Substitutions in a nanobody against a bacterial nucleotidyltransferase domain

The target is a bacterial polymerase beta nucleotidyltransferase domain-containing protein, possibly just one domain of it. The site takes in an N-terminal helix, a strand near the C-terminus and the neighboring loops.

Target sequence: MQIRERDLKILQAIFSRFASVRRVLLFGSRATGTARRASDIDLAVVAPEMSPSEWTELAEQVEESSIIYRIDLVRLDTLPEGTLKEYILREGIPIYQAGES

Starting nanobody (VHH): QVQLVETGGGLVQAGGSLRLSCVASGGSSSSLITGWFRQAPGKERDFVAGIFSGGTTTYYQDSVKGRFTISRDNAKNTVYLQMNSLKPEDTAVYYCKAIYYDYDSSGGLYSVWGRGTLVTVSS

The two are predicted to dock like this:
Amino acid sequence: MQIRERDLKILQAIFSRFASVRRVLLFGSRATGTARRASDIDLAVVAPEMSPSEWTELAEQVEESSIIYRIDLVRLDTLPEGTLKEYILREGIPIYQAGES
Amino acid sequence: QVQLVETGGGLVQAGGSLRLSCVASGGSSSSLITGWFRQAPGKERDFVAGIFSGGTTTYYQDSVKGRFTISRDNAKNTVYLQMNSLKPEDTAVYYCKAIYYDYDSSGGLYSVWGRGTLVTVSS
Repeated sequence: MQIRERDLKILQAIFSRFASVRRVLLFGSRATGTARRASDIDLAVVAPEMSPSEWTELAEQVEESSIIYRIDLVRLDTLPEGTLKEYILREGIPIYQAGES
Repeated sequence: QVQLVETGGGLVQAGGSLRLSCVASGGSSSSLITGWFRQAPGKERDFVAGIFSGGTTTYYQDSVKGRFTISRDNAKNTVYLQMNSLKPEDTAVYYCKAIYYDYDSSGGLYSVWGRGTLVTVSS
């Protein structure tokens, strides 16, 4: 149990380095065929003002972290309207919110 | 297989308090994260509050912040939602959702929903 919460805290520390990240939601990947079994943790990032270079840097920091689980990042604010976006908004649980700790 | 059961819903006057419980059974480990959601008549289901397995990291929807408190008792496999200063806008079916790590199969996360408990706040 401590290992899984520790991984979430590592993620929170990474997200806190990016002022453009407003919120991050944990969700299941059953709505996408590409994320089944290939990822252990599925995260939707709300960052409407984040630049493409900031997004790349965020993804690199997550990938280079000490977290041993596979993490799939999806940018919620650029997802097209549809089933996946509605699912994430309906079922996602916040794990990070800017200005809270 | 884990099952979640919510209890503690009911009718209460505005300004009153209720405490919801979400009891997990059938599992061998605590959830990674548990959250409360609510669905008002004619509306989509919205996040209310969430708590991590360690019990110290919590998140709240802005409209409930300062009024609602989420907590957990891992020994009882129970997550609570203490709802104070209730308003008619808080009227909804409240659902708990828990996310678990599937330790024994291919790994990965799975989620379980409860059946919901109705909270009605009268003015």

Numbering is sequential along each chain, with no antibody scheme applied. All structures and binding outcomes here were computed rather than measured. Each trial changed the incumbent, meaning the best design so far, and was compared with it.

Trial 1 was F52N in CDR2, where the phenylalanine packed against target E5, L8, Q12 and I95. It appeared to impair predicted binding. No reliable pose emerged, probably because a small polar amide cannot replace a ring bridging the target's helix and strand.

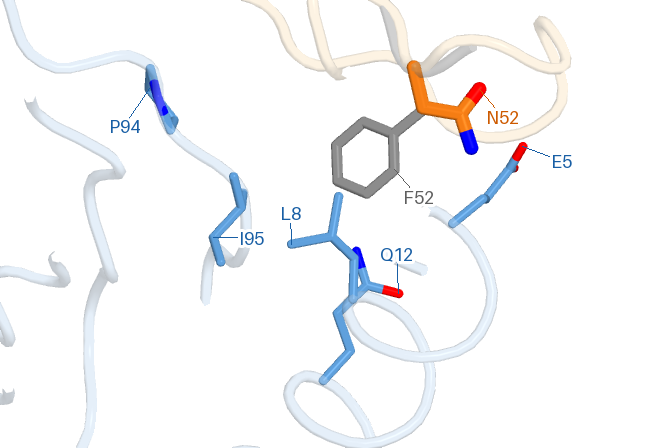
F52N laid onto the earlier pose near target E5, L8, Q12 and I95, with the old side chain gray, the new one orange and target residues blue. Throughout, dashed lines are the polar contacts of just the one model drawn; some don't hold up in repeat predictions, and the text doesn't count them.

Trial 2 tried L109W in CDR3, replacing a leucine that rested on target L26. This was predicted to be detrimental to binding. The variant could not be placed with confidence, which suggests the indole was too bulky for this spot.

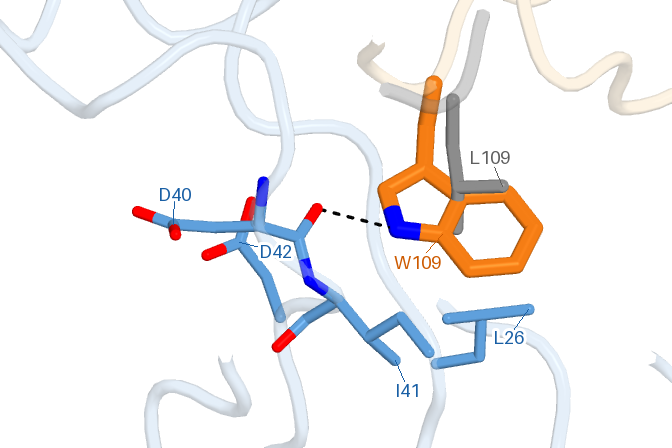
L109W with target L26, D40, I41 and D42.

Trial 3 introduced G35L in CDR1, at a glycine that only grazed target I93. What came out was a decline in predicted binding. The complex had no dependable pose. Binder I33, F37 and K97 already packed around target I93, so there may have been no room for a leucine.

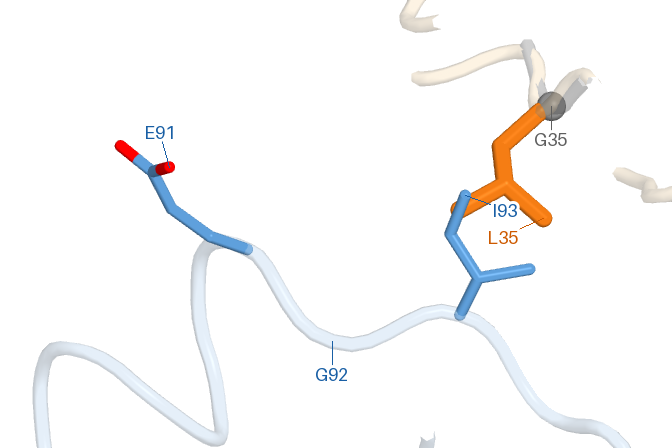
G35L laid onto the earlier pose near target E91, G92 and I93.

Trial 4 put G35Q at the same glycine beside target I93. The modeled association seemed to deteriorate, again with no trustworthy pose. Since a greasy and a polar side chain fared alike, size was the likelier problem.

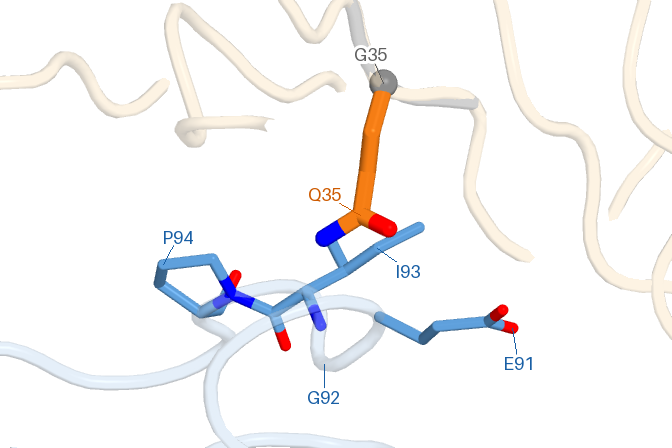
G35Q laid onto the earlier pose near target E91, G92, I93 and P94.

Trial 5 was G54S in CDR2, where the glycine backbone hydrogen-bonded to target E5. It appeared to enhance predicted binding and became the incumbent. Serine kept the backbone bond and added one from its side chain to the same glutamate. A small hydroxyl suits a carboxylate, and that probably explains the gain.

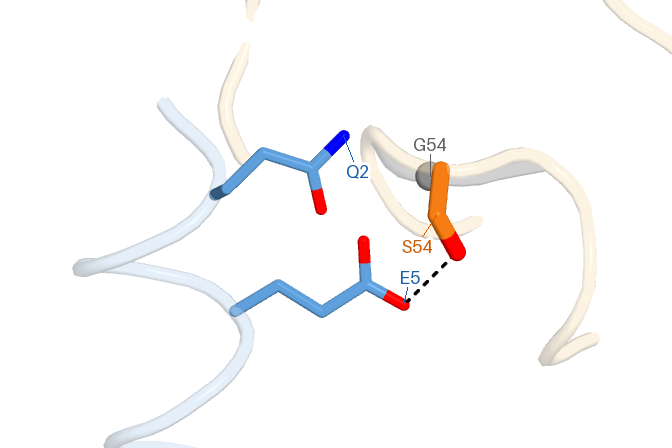
G54S with target Q2 and E5.

Trial 6 tested G107D in CDR3, at a glycine in faint contact with target D40. It was predicted to be severely detrimental, and no convincing pose was found. Putting one aspartate near another may have caused repulsion, and the loop may also have needed glycine's flexibility.

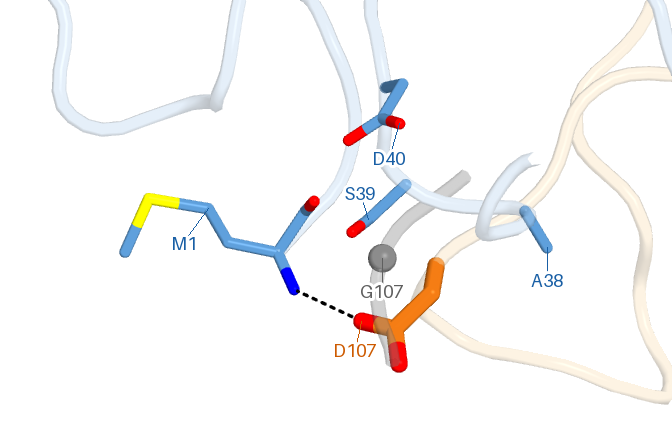
G107D with target M1, A38, S39 and D40.

Trial 7 introduced T56S in CDR2, where the threonine just brushed target E5. The result was a large improvement in predicted binding, and it was carried forward. Serine only brushed target E5 and K9. Elsewhere, binder S111 gained a backbone-to-backbone hydrogen bond with target R30, while binder Y103 lost its hydrogen bond and packing with target R4. Removing the methyl may have let the nanobody settle differently, but the local contacts do not explain so large a gain.

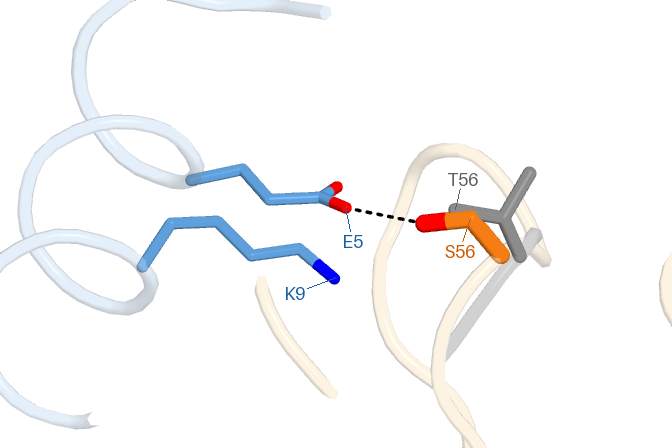
T56S with target E5 and K9.

Trial 8 was Y103L in CDR3, at a tyrosine that now lay only lightly against target R4. With it, the modeled association seemed to weaken. Leucine made no steady target contact, and binder S111 lost its hydrogen bonds to target S29 and R30. The tyrosine may therefore have helped hold CDR3 in shape.

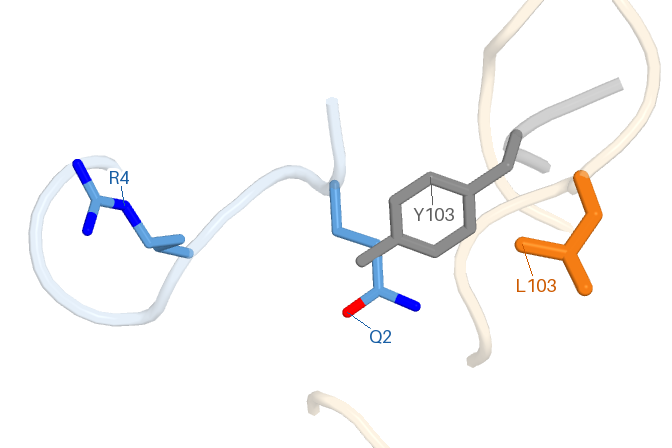
Y103L with target Q2 and R4.

Trial 9 modeled F52S, removing the ring that sat on target E5, L8 and I95. It appeared to impair predicted binding greatly. No reliable pose remained, presumably because serine left the nonpolar surface of target L8 and I95 uncovered.

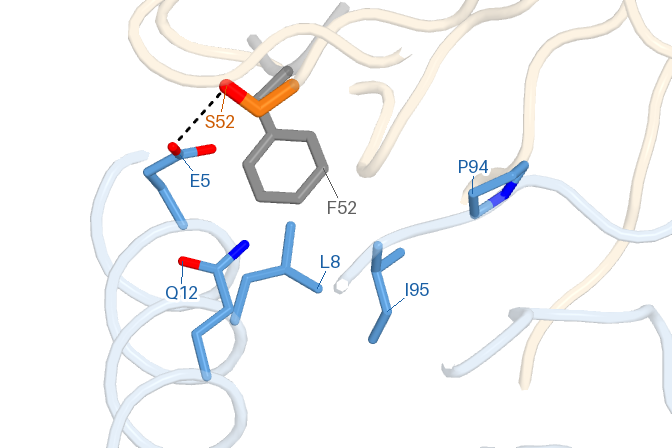
F52S with target E5, L8, Q12, P94 and I95.

Trial 10 tried Y59F in CDR2. The tyrosine packed along target P94, I95, Y96 and Q97 and hydrogen-bonded to Q12 and the I95 backbone. The substitution was predicted to be beneficial and joined the incumbent. Phenylalanine kept the packing without those hydrogen bonds, and the salt bridge from binder K65 to target E100 also disappeared. The ring was apparently what mattered, and the hydroxyl's bonds may not have repaid the cost of taking it out of water.

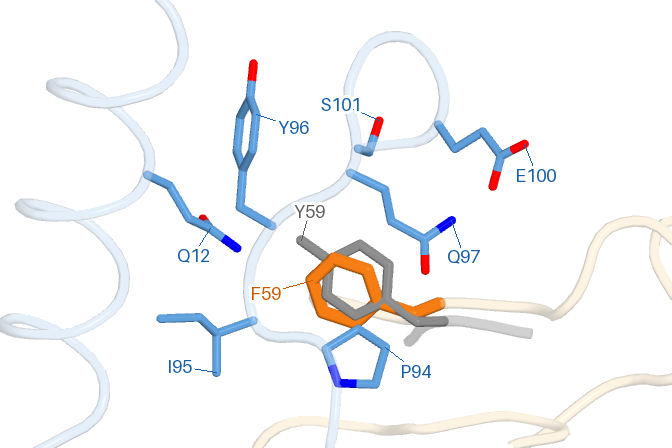
Y59F with target Q12, P94, I95, Y96 and Q97.

Trial 11 repeated F52S on the new incumbent, whose phenylalanine still covered target E5, L8 and I95. This brought a steep decline in predicted binding, with no dependable pose. The improvement at binder position 59 evidently could not make up for losing this ring.

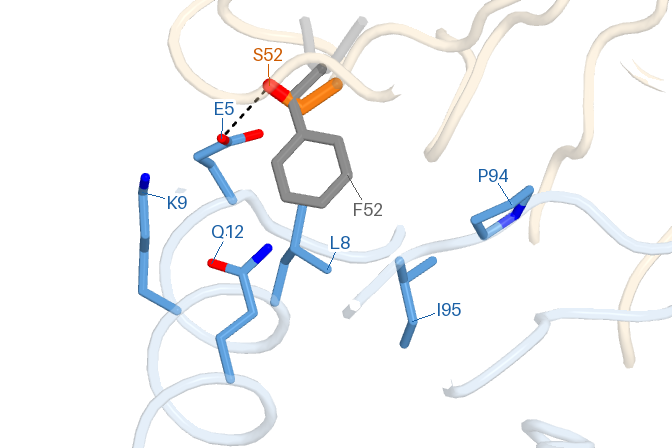
F52S with target E5, L8, K9, Q12 and I95.

Trial 12 was S106T in CDR3, where the serine skimmed target R30 and R36. The modeled association seemed to hold about level, and the incumbent stayed. Threonine skimmed target D40 instead, and binder K65 regained its salt bridge to target E100. Position 106 probably lay too far out on the rim for a methyl to matter.

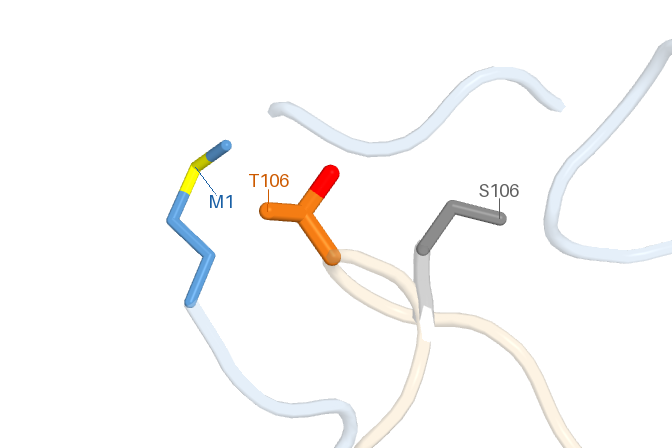
S106T near target M1, with the old binder laid onto the new pose.

Trial 13 modeled the reversion S54G, at the serine that bonded to target E5 through both backbone and side chain. It appeared to impair predicted binding. Only the backbone bond survived, which supported the idea that the hydroxyl itself was useful.

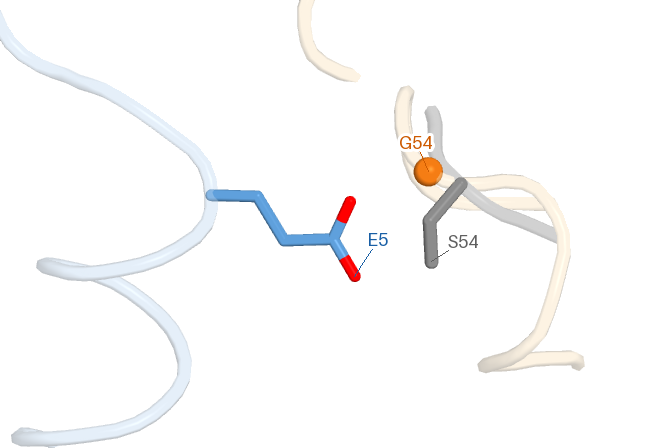
S54G with target E5.

Trial 14 tested L109V. By then the leucine packed on target I3, L26 and S29 and shared a backbone hydrogen bond with R30. The substitution was predicted to be detrimental. Valine packed on target I41 instead, and binder R45 lost its salt bridge to target E91. Binder S56 and G107 gained hydrogen bonds to target K9 and M1 respectively, and the K65 salt bridge to target E100 returned, but these did not compensate. With tryptophan seemingly too large and valine too short, leucine looked well matched to this patch.

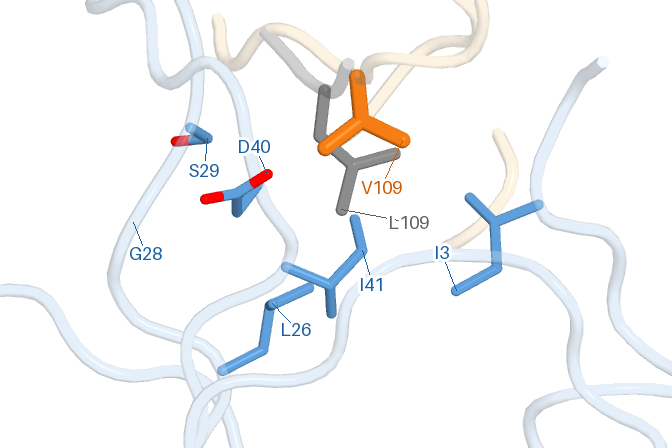
L109V with target I3, L26, S29 and I41.

Trial 15 introduced F52L in place of the ring packed on target E5, L8 and I95. What followed was a large decline in predicted binding. Leucine reached only target E5. Hydrophobicity alone was apparently not enough, and spanning helix and strand seemed to take the length and flat face of phenylalanine.

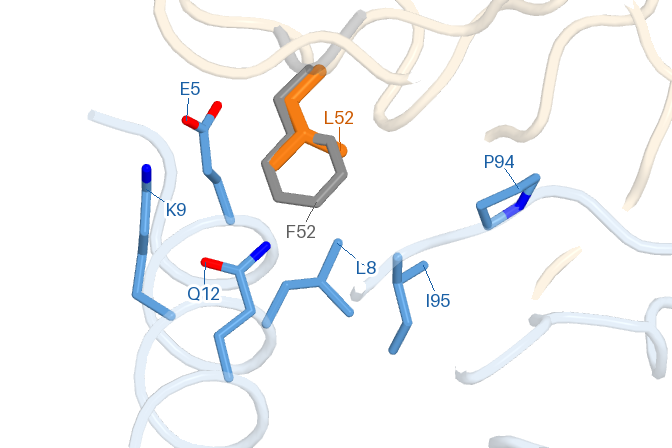
F52L with target E5, L8, Q12 and I95.

Trial 16 was S106Q, at the serine in glancing contact with target R30 and R36. The modeled association seemed essentially unchanged, so serine was retained. Glutamine merely grazed target R36, again suggesting a tolerant peripheral position.

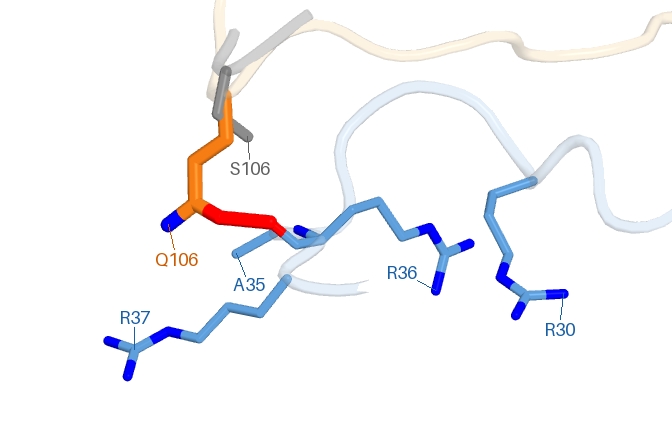
S106Q with target R30, A35, R36 and R37.

Trial 17 modeled S111R in CDR3, where the serine lightly touched target S29 and R30. It appeared to impair predicted binding severely. The variant had no convincing pose. A long side chain may have crowded this target loop, and its positive charge may have been unwelcome near target R30.

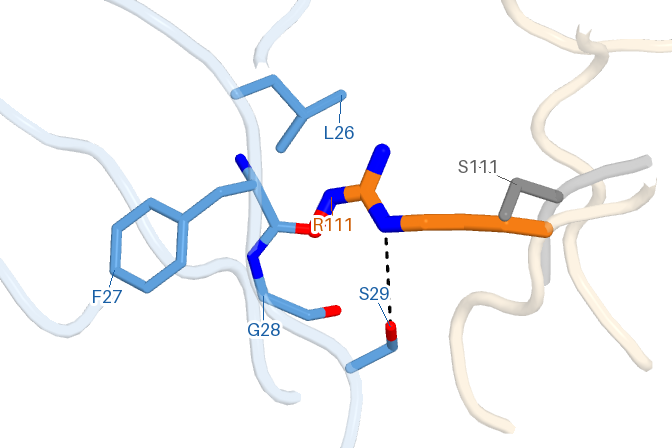
S111R with target L26, F27, G28 and S29.

Trial 18 tried S111E at that same serine beside target S29 and R30. It was predicted to be detrimental. Glutamate packed on target A31 and hydrogen-bonded to Y87, but sat close to the like charge of E91. Target E91 lost its salt bridge with binder K97 and its hydrogen bond with binder W113. New salt bridges from binder E44 to target R90 and from binder K65 to target E100 did not offset this. As both charges fared poorly, a small neutral residue seemed the better fit.

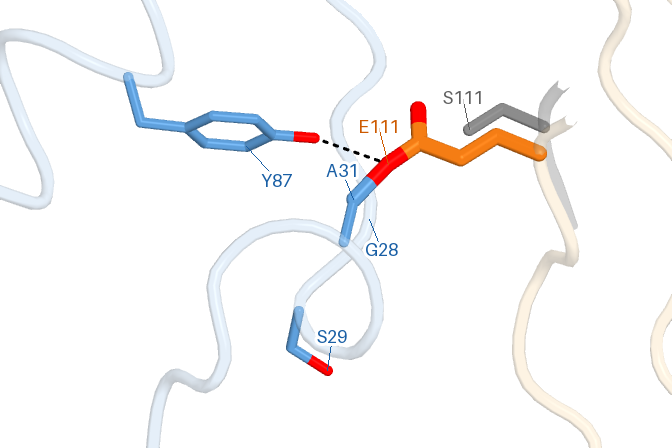
S111E with target G28, S29, A31 and Y87.

Trial 19 introduced Y101T in CDR3, where the tyrosine packed on target Q2 and I3 and hydrogen-bonded to the M1 backbone. It gave an improvement in predicted binding and was kept. Threonine retained the packing without the hydrogen bond, and binder L32 gained packing on target E5. The smaller side chain may have let the nanobody sit closer to the start of the helix.

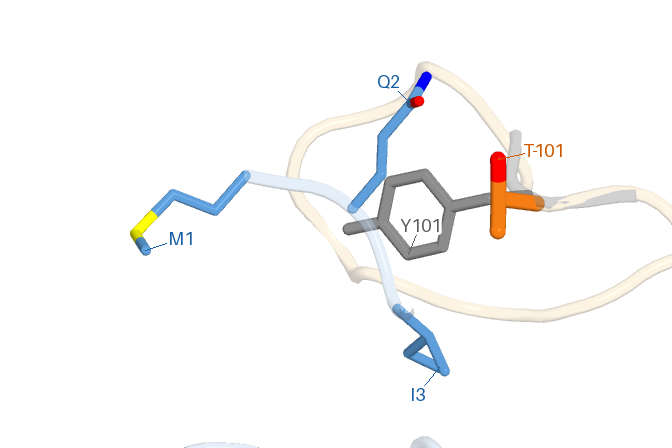
Y101T with target M1, Q2 and I3.

The best design overall carried G54S/T56S/Y59F/Y101T. It was predicted to bind far better than the starting nanobody, with a confidently modeled interface.

Final sequence: QVQLVETGGGLVQAGGSLRLSCVASGGSSSSLITGWFRQAPGKERDFVAGIFSSGSTTFYQDSVKGRFTISRDNAKNTVYLQMNSLKPEDTAVYYCKAIYTDYDSSGGLYSVWGRGTLVTVSS

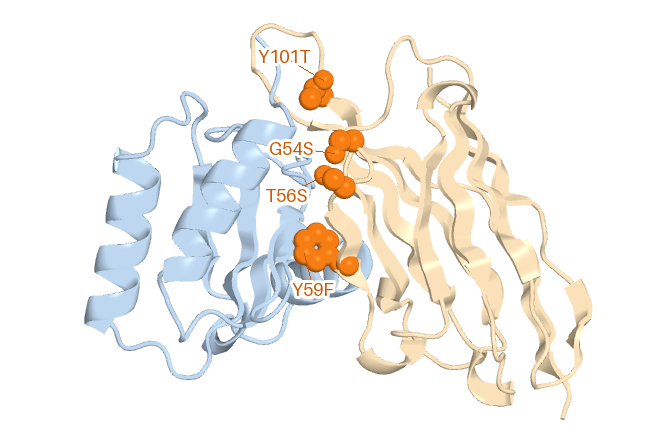
The final complex, with the target pale blue, the binder pale orange and the side chains that differ from the start as orange spheres.

The predictions favor a binder that covers the target's nonpolar surface with closely fitted side chains. That means phenylalanine at binder 52 across target L8 and I95, phenylalanine at 59 along target P94 to Q97, and leucine at 109 on target I3 and L26. Binder L32, I33, F37, F47 and I99 completed this packing in the model, though they were never varied.

Around that core, the predictions favor partners for the target's glutamates. Binder S53 and S54 hydrogen-bonded to target E5, while binder R45, K97 and W113 engaged target E91, although only position 54 was tested directly. They also prefer serine at binder 56, threonine at 101 and tyrosine at 103, with 106 fairly indifferent. They argue against shrinking the ring at 52, resizing 109, adding bulk at G35, putting long charged residues at 111, or bringing acids near target D40 or E91.